The target is the flagellar assembly factor FliW from Paenibacillus.

Target sequence: MVKQETLHFGEIEIQEDQIIHFPSGMPGFEDYSRFVLLHLDDEIPFSYLQSVDDGNISFIIANPFTFYPEYEFELSQIAKDELDIKSEEDVMVFGIITVHQQSGDGEITMNLLAPIVMNPKLRKAKQVVLHDTAYKTKHKLTVLQDEGNVREGEPSC

Starting minibinder sequence: SEKVPSKEELERLVEELMQEVEEEIERREGDPDDKDVVEQLMIILVTLRAEYEQLRKGGVSREFKRKLQRLVRKVGEYLEEIRSQ

Co-folded model of the target and the binder:
Amino acid sequence: MVKQETLHFGEIEIQEDQIIHFPSGMPGFEDYSRFVLLHLDDEIPFSYLQSVDDGNISFIIANPFTFYPEYEFELSQIAKDELDIKSEEDVMVFGIITVHQQSGDGEITMNLLAPIVMNPKLRKAKQVVLHDTAYKTKHKLTVLQDEGNVREGEPSC
Amino acid sequence: SEKVPSKEELERLVEELMQEVEEEIERREGDPDDKDVVEQLMIILVTLRAEYEQLRKGGVSREFKRKLQRLVRKVGEYLEEIRSQ
Repeated sequence: MVKQETLHFGEIEIQEDQIIHFPSGMPGFEDYSRFVLLHLDDEIPFSYLQSVDDGNISFIIANPFTFYPEYEFELSQIAKDELDIKSEEDVMVFGIITVHQQSGDGEITMNLLAPIVMNPKLRKAKQVVLHDTAYKTKHKLTVLQDEGNVREGEPSC
Repeated sequence: SEKVPSKEELERLVEELMQEVEEEIERREGDPDDKDVVEQLMIILVTLRAEYEQLRKGGVSREFKRKLQRLVRKVGEYLEEIRSQ
């Protein structure tokens, strides 16, 4: 059992079987390979991916299919081997959320170019950069502007 | 007690709740002590807006409406909680 002071949840107690391992770390955060998933609430589709090694390091994540039902990609064999993925049942997918608290015009975007892929049974995960795709790192979650707006996540008119 | 409200009733409830969340964001923005609360409120607002658009498009299932009703209740509870702090 590990106790960790965190920015968003105060002191939490983490059991070893809750730890999600990122063998290669996260891009830009390669020294951080151990995370725990913390949920705000069952009905809110956002969670925090919280570093076990540094309480100030966390990412907001969500299921990308909730916001983009047509989201799809192929996982490389290298990534499948690293995560020991043998079937689709071995896969969970998350998109990292960025909250832009800009003066007078806050917005929230999801990174669909580099999803987090996890094998939930083995608790191993990797951030995968997709190739040959139109997906971007900043897709607006507010595809709510009007029906039939931007399909590629481009800011709509 | 799991009666599902009508589309129109849910639309009204969600509209009112989105306005409450927007007002709470406005009240707290710019205060460094509220940065994390504002972040969570913005996440909630985006969630409500997404569900509201789906509801207005129509053709949503009874399960979708039930889930949305639960979300409305939980967001209301969260607002009460942060206002009491």

All structures and changes in binding described here were predicted, and none was measured.

Round 1 introduced V38E/I43A/K67Y into the binder. V38 had rested against target Q101, I43 had packed on target F46 and I60, and K67 had grazed target E43. The calculation disfavored the variant, and the starting design remained the parent sequence. No reliable pose emerged, but shortening I43 to alanine plausibly left a hydrophobic patch uncovered.

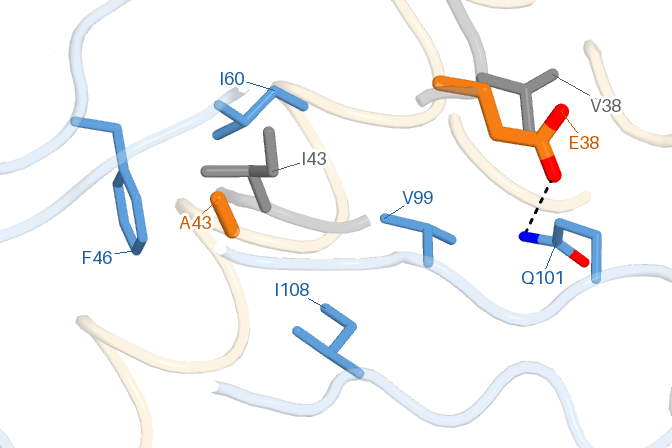
I43A and V38E near target F46, I60 and Q101, with old side chains gray, new ones orange and target residues blue. Dashes in these pictures mark polar contacts in a single prediction; the text goes by what most predictions agree on, which may be fewer bonds.

Round 2 combined R49Q/E53R/K57A/K74R. Binder R49 and E53 had lain against target L144, K57 had brushed target E147, and K74 had formed a salt bridge with target D41. Predicted affinity increased greatly, and the variant became the parent sequence. R74 kept the bridge and also reached target E43 and I44, while the other new residues made little or no contact. The binder shifted, bringing its Q40 onto target L40 and F46 and its D36 into a hydrogen bond with target H8, while its E39 lost one to target Y48. The gain may reflect this reseating, and no single substitution could be credited.

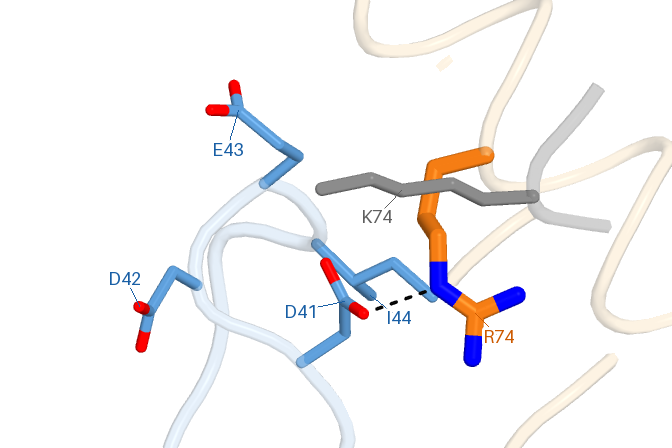
K74R beside target D41, E43 and I44.

Round 3 tested I44Y/Q49Y/R53Q/R74K. Binder I44 had packed on the target's own I44, Q49 had skimmed target T142, R53 had lacked a steady partner, and R74 had bridged to target D41. The set was strongly disfavored by the calculation and was dropped. The complex could not be modelled with confidence, though the bulky tyrosines may have crowded helix 2 against the target.

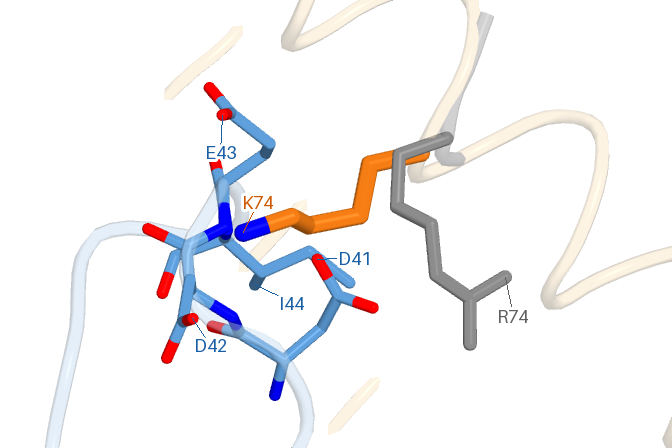
R74K near target D41, E43 and I44, laid onto the parent's pose.

In round 4 the substitutions were E22Q/E29Q/Q49K/R74H. Binder E22 had made no lasting contact, E29 and Q49 had lightly touched target G104 and T142, and R74 had paired with target D41. Predicted affinity decreased sharply, so the parent sequence stood. Q29 hydrogen-bonded to the backbone of target Q101, but the pose moved and binder Q40 left target F46. H74 offered D41 a hydrogen bond instead of a salt bridge. Histidine is short and mostly uncharged, so it probably suited this acidic loop poorly.

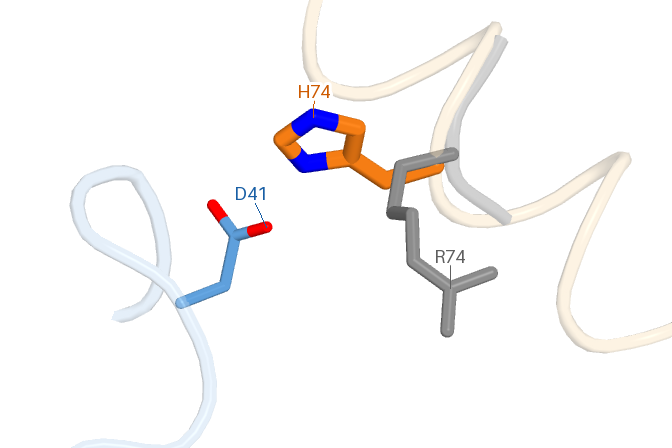
R74H beside target D41, with the old binder laid onto the new pose.

Round 5 made E29L/Q40A/Q54Y/R70A. Binder E29 and Q54 had only grazed target G104 and P69. Q40 had packed on target L40 and F46 and hydrogen-bonded to Y48, and R70 had formed a salt bridge with target E43. The calculation disfavored this variant by a wide margin, and it was discarded. It gave no dependable pose, but the alanines presumably sacrificed both packing and a charge pair.

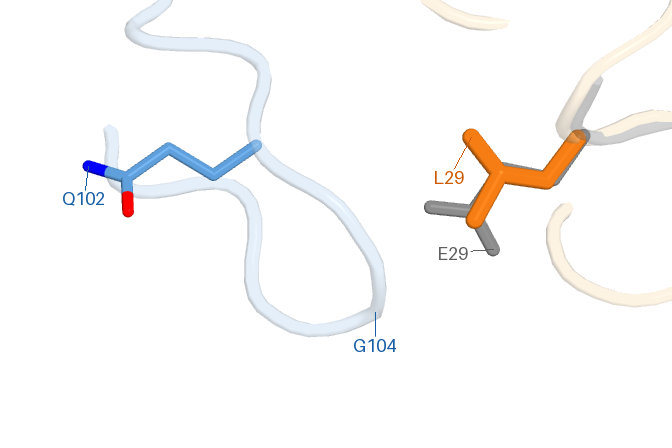
E29L near target Q102 and G104, laid onto the parent's pose.

Round 6 brought in E22D/E29I/K35E/V46S. Binder E22, E29 and K35 had made marginal contact at most, whereas V46 had nestled against target F67, I108 and L141. A large decrease in predicted affinity left the parent sequence in place. The binding mode was uncertain. V46S was the likeliest cause, since a small polar hydroxyl is a poor partner for hydrophobic side chains.

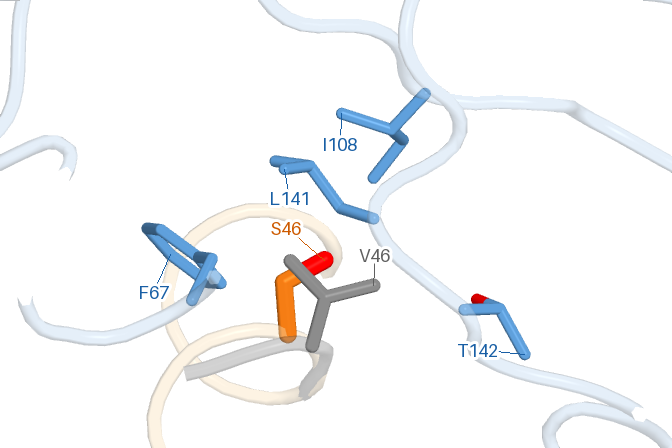
V46S near target F67, I108 and L141, laid onto the parent's pose.

Round 7 examined E15R/D36H/R74K. Binder E15 had lacked a target partner, D36 had hydrogen-bonded to target H8, and R74 had lain along target D41, E43 and I44. This combination was heavily disfavored by the calculation and was not kept. K74 preserved the salt bridge to D41, and H36 packed on target L7 and H8 without the hydrogen bond. The binder moved, and its Q40 lost target F46 and Y48. The bulkier H36 may have displaced helix 2, although it was not tested alone.

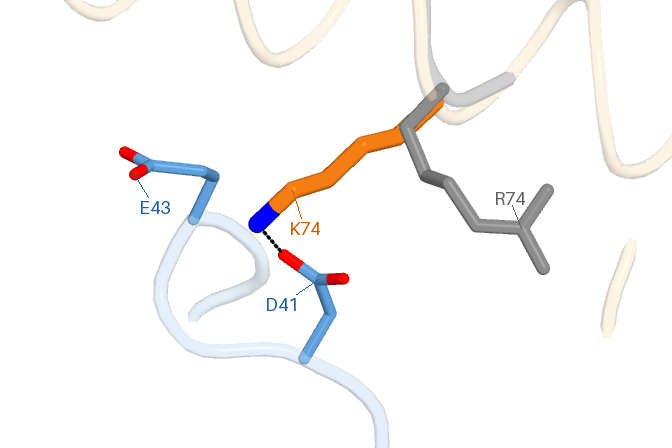
R74K beside target D41 and E43, with the old binder laid onto the new pose.

Round 8 applied M18I/E22D/T47I. Binder M18 and E22, in helix 1, had made no steady target contact, and T47 had touched target P45. Predicted affinity increased, and all these substitutions passed into the new parent sequence. I47 covered target F46 and F67 as well as P45, and binder L71 also reached P45, although the hydrogen bond from binder D36 to target H8 disappeared. Exchanging a hydroxyl for more hydrocarbon beside aromatic rings was a plausible explanation, but the helix 1 changes could have contributed indirectly.

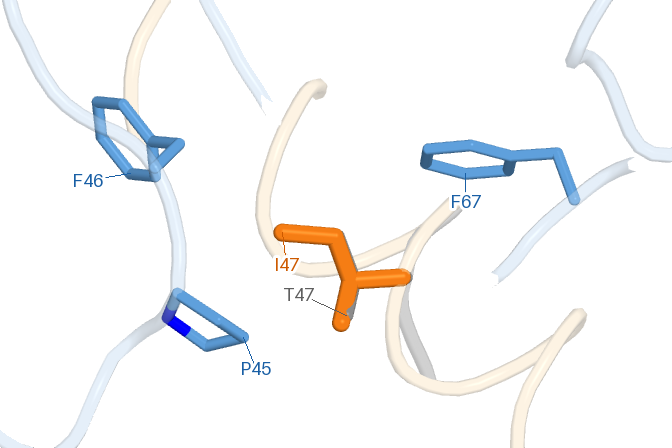
T47I beside target P45, F46 and F67.

Round 9 tried E11A/Q40T/I43V/R74K. Binder E11 had been free of the target, Q40 had met target L40, F46 and Y48, I43 had packed on target F46, I60 and V99, and R74 had bridged to target D41. Predicted affinity was essentially unchanged, and the parent sequence was retained. T40 kept the hydrogen bond to Y48, V43 packed on F46, I60 and I97, and K74 kept the bridge. Each replacement apparently preserved enough of the original chemistry.

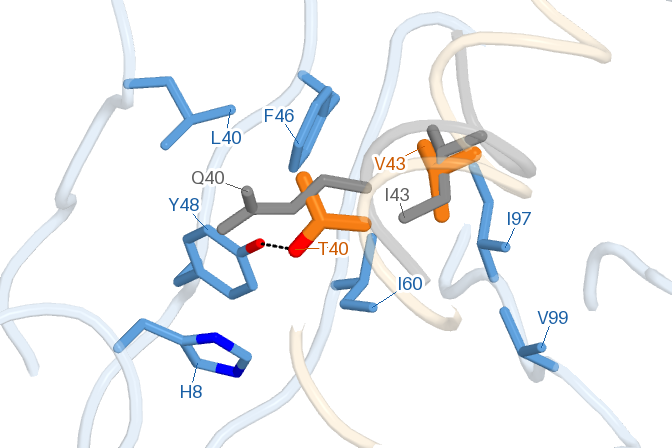
I43V and Q40T among target L40, F46, Y48 and I60.

Round 10 involved E39D/Q40Y/I43D. Binder E39 had lain across target I60 and V99, Q40 had contacted target L40, F46 and Y48, and I43 had packed on target F46, I60 and V99. The variant was strongly disfavored by the calculation and went no further. No convincing pose was found. Burying an aspartate among I43's hydrophobic partners was probably costly, since a carboxylate must give up its water to sit there.

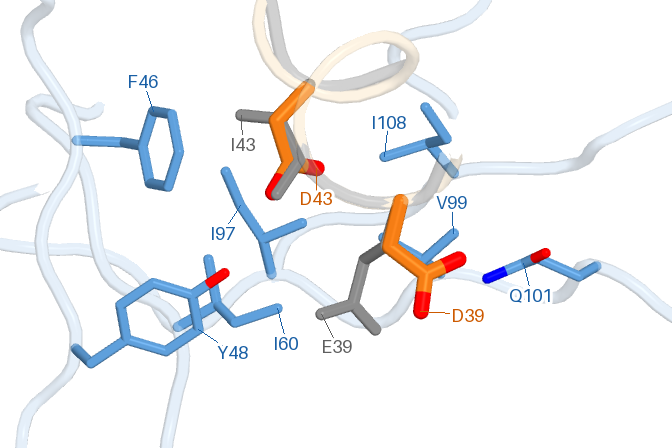
I43D and E39D near target F46, I60 and V99, laid onto the parent's pose.

For round 11 the binder received I43R/A50G/R53Y/Y78E. I43 had occupied that same hydrophobic patch, A50 had sat against target T66 and F67, R53 had brushed F67, and Y78 had packed on target L40. Predicted affinity decreased steeply, and the parent sequence was kept. Without a trustworthy pose, the causes could only be inferred: R43 and E78 put charges where nonpolar packing had been, and glycine tends to destabilize a helix.

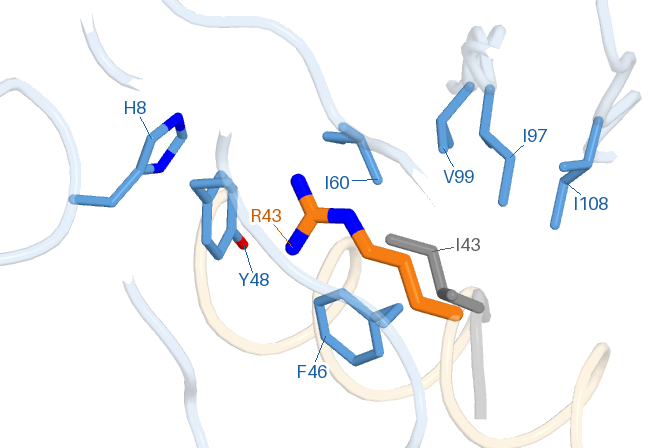
I43R near target F46, I60 and V99, laid onto the parent's pose.

Round 12 carried D22M/E29I/Q40T/Q54R. Binder D22 and E29 had lacked steady contacts, Q40 had packed on target L40 and F46 and hydrogen-bonded to Y48, and Q54 had hydrogen-bonded to the backbone of target T66. The calculation showed no clear preference, so the parent sequence stayed. T40 only skimmed its neighbors and R54 found no partner, which suggested that neither hydrogen bond was essential.

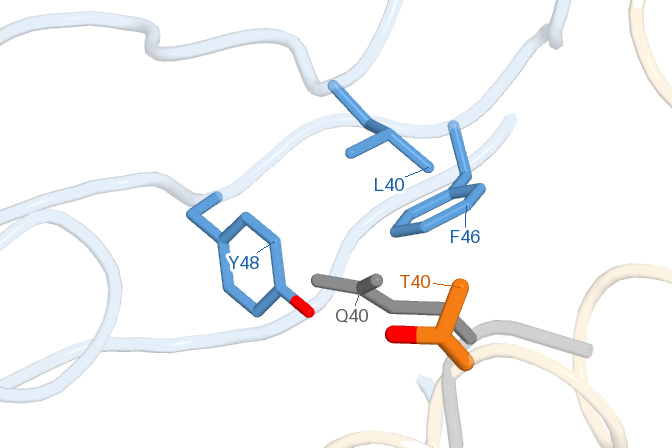
Q40T beside target L40, F46 and Y48.

Round 13 consisted of E39Y/Q40L/L71Y. Binder E39 had packed on target I60 and V99, Q40 had engaged target L40, F46 and Y48, and L71 had rested on target I44 and P45. Predicted affinity decreased greatly, and the variant was set aside. The new side chains kept the old packing partners, but L40 of the binder could not hydrogen-bond to Y48, and binder I44 and V75 lost target I44. The tyrosines may have been too bulky, though the contacts did not fully explain so large a loss.

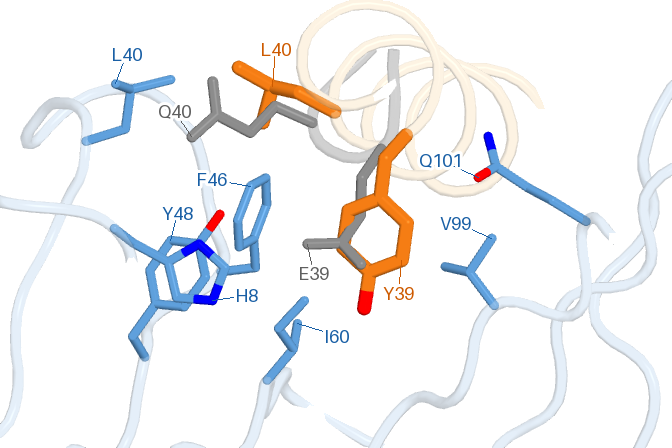
E39Y and Q40L among target L40, F46, Y48, I60 and V99.

Round 14 introduced V4L/M42Y/R74K. Binder V4 had made no steady contact, M42 had packed on target V99, G106 and I108, and R74 had paired with target D41. Predicted affinity held about level, and the parent sequence was unchanged. Y42 covered the same residues as methionine, so this site seemed to have room for a ring. K74 again maintained the salt bridge.

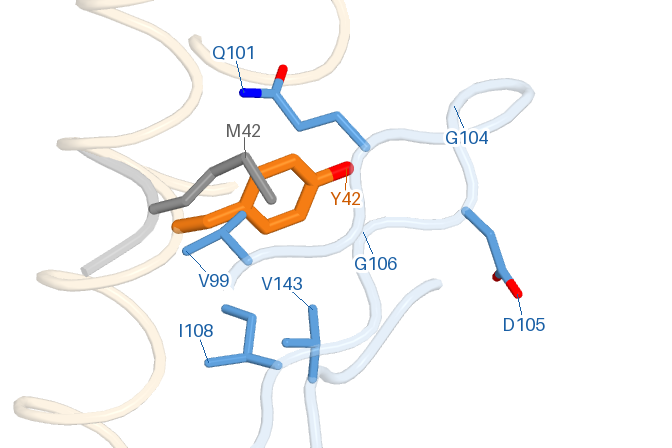
M42Y beside target V99, G106 and I108.

Round 15 tested E15R/K35E/I43V. Binder E15 had been out of contact, K35 had grazed target Q101, and I43 had packed on target F46, I60 and V99. The calculation neither favored nor disfavored the variant, leaving the parent sequence as it was. R15 and E35 had no steady partners, and V43 again met F46, I60 and I97. With E22D, E29I and now K35E tolerated in other combinations, V46S remained the main suspect in round 6.

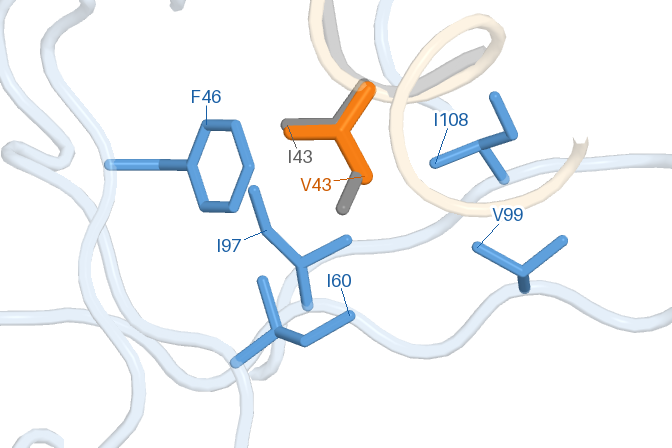
I43V among target F46, I60 and I97.

The best design overall came from round 8 and carried M18I/E22D/T47I/R49Q/E53R/K57A/K74R. Its interface was modelled confidently, and its predicted affinity was far above that of the starting design.

Final sequence: SEKVPSKEELERLVEELIQEVDEEIERREGDPDDKDVVEQLMIILVILQAEYRQLRAGGVSREFKRKLQRLVRRVGEYLEEIRSQ

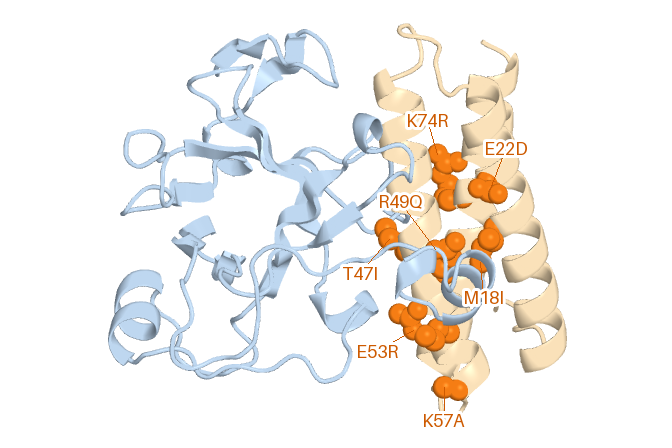
The final complex, with the target pale blue, the binder pale orange and side chains that differ from the start as orange spheres.

The predictions favored a hydrophobic face on binder helix 2: isoleucine or valine at 43 against target F46 and I60, valine at 46 against target F67, I108 and L141, and isoleucine at 47 against target P45, F46 and F67. Binder position 42 accepted methionine or tyrosine, and position 40 glutamine or threonine near target Y48. On helix 3, the favored design paired R70 with target E43 and a long cationic side chain at 74 with target D41, where lysine could stand in for arginine in the best design. Binder L71, V75 and Y78 added packing on target I44, P45 and L40.

The disfavored variants, all carrying several substitutions, argued against alanine or a charge at binder position 43, serine at 46, histidine at 36 or 74, and loss of R70. They also cautioned against tyrosine at 39, 40, 44 or 71, since extra bulk did not reliably increase predicted affinity.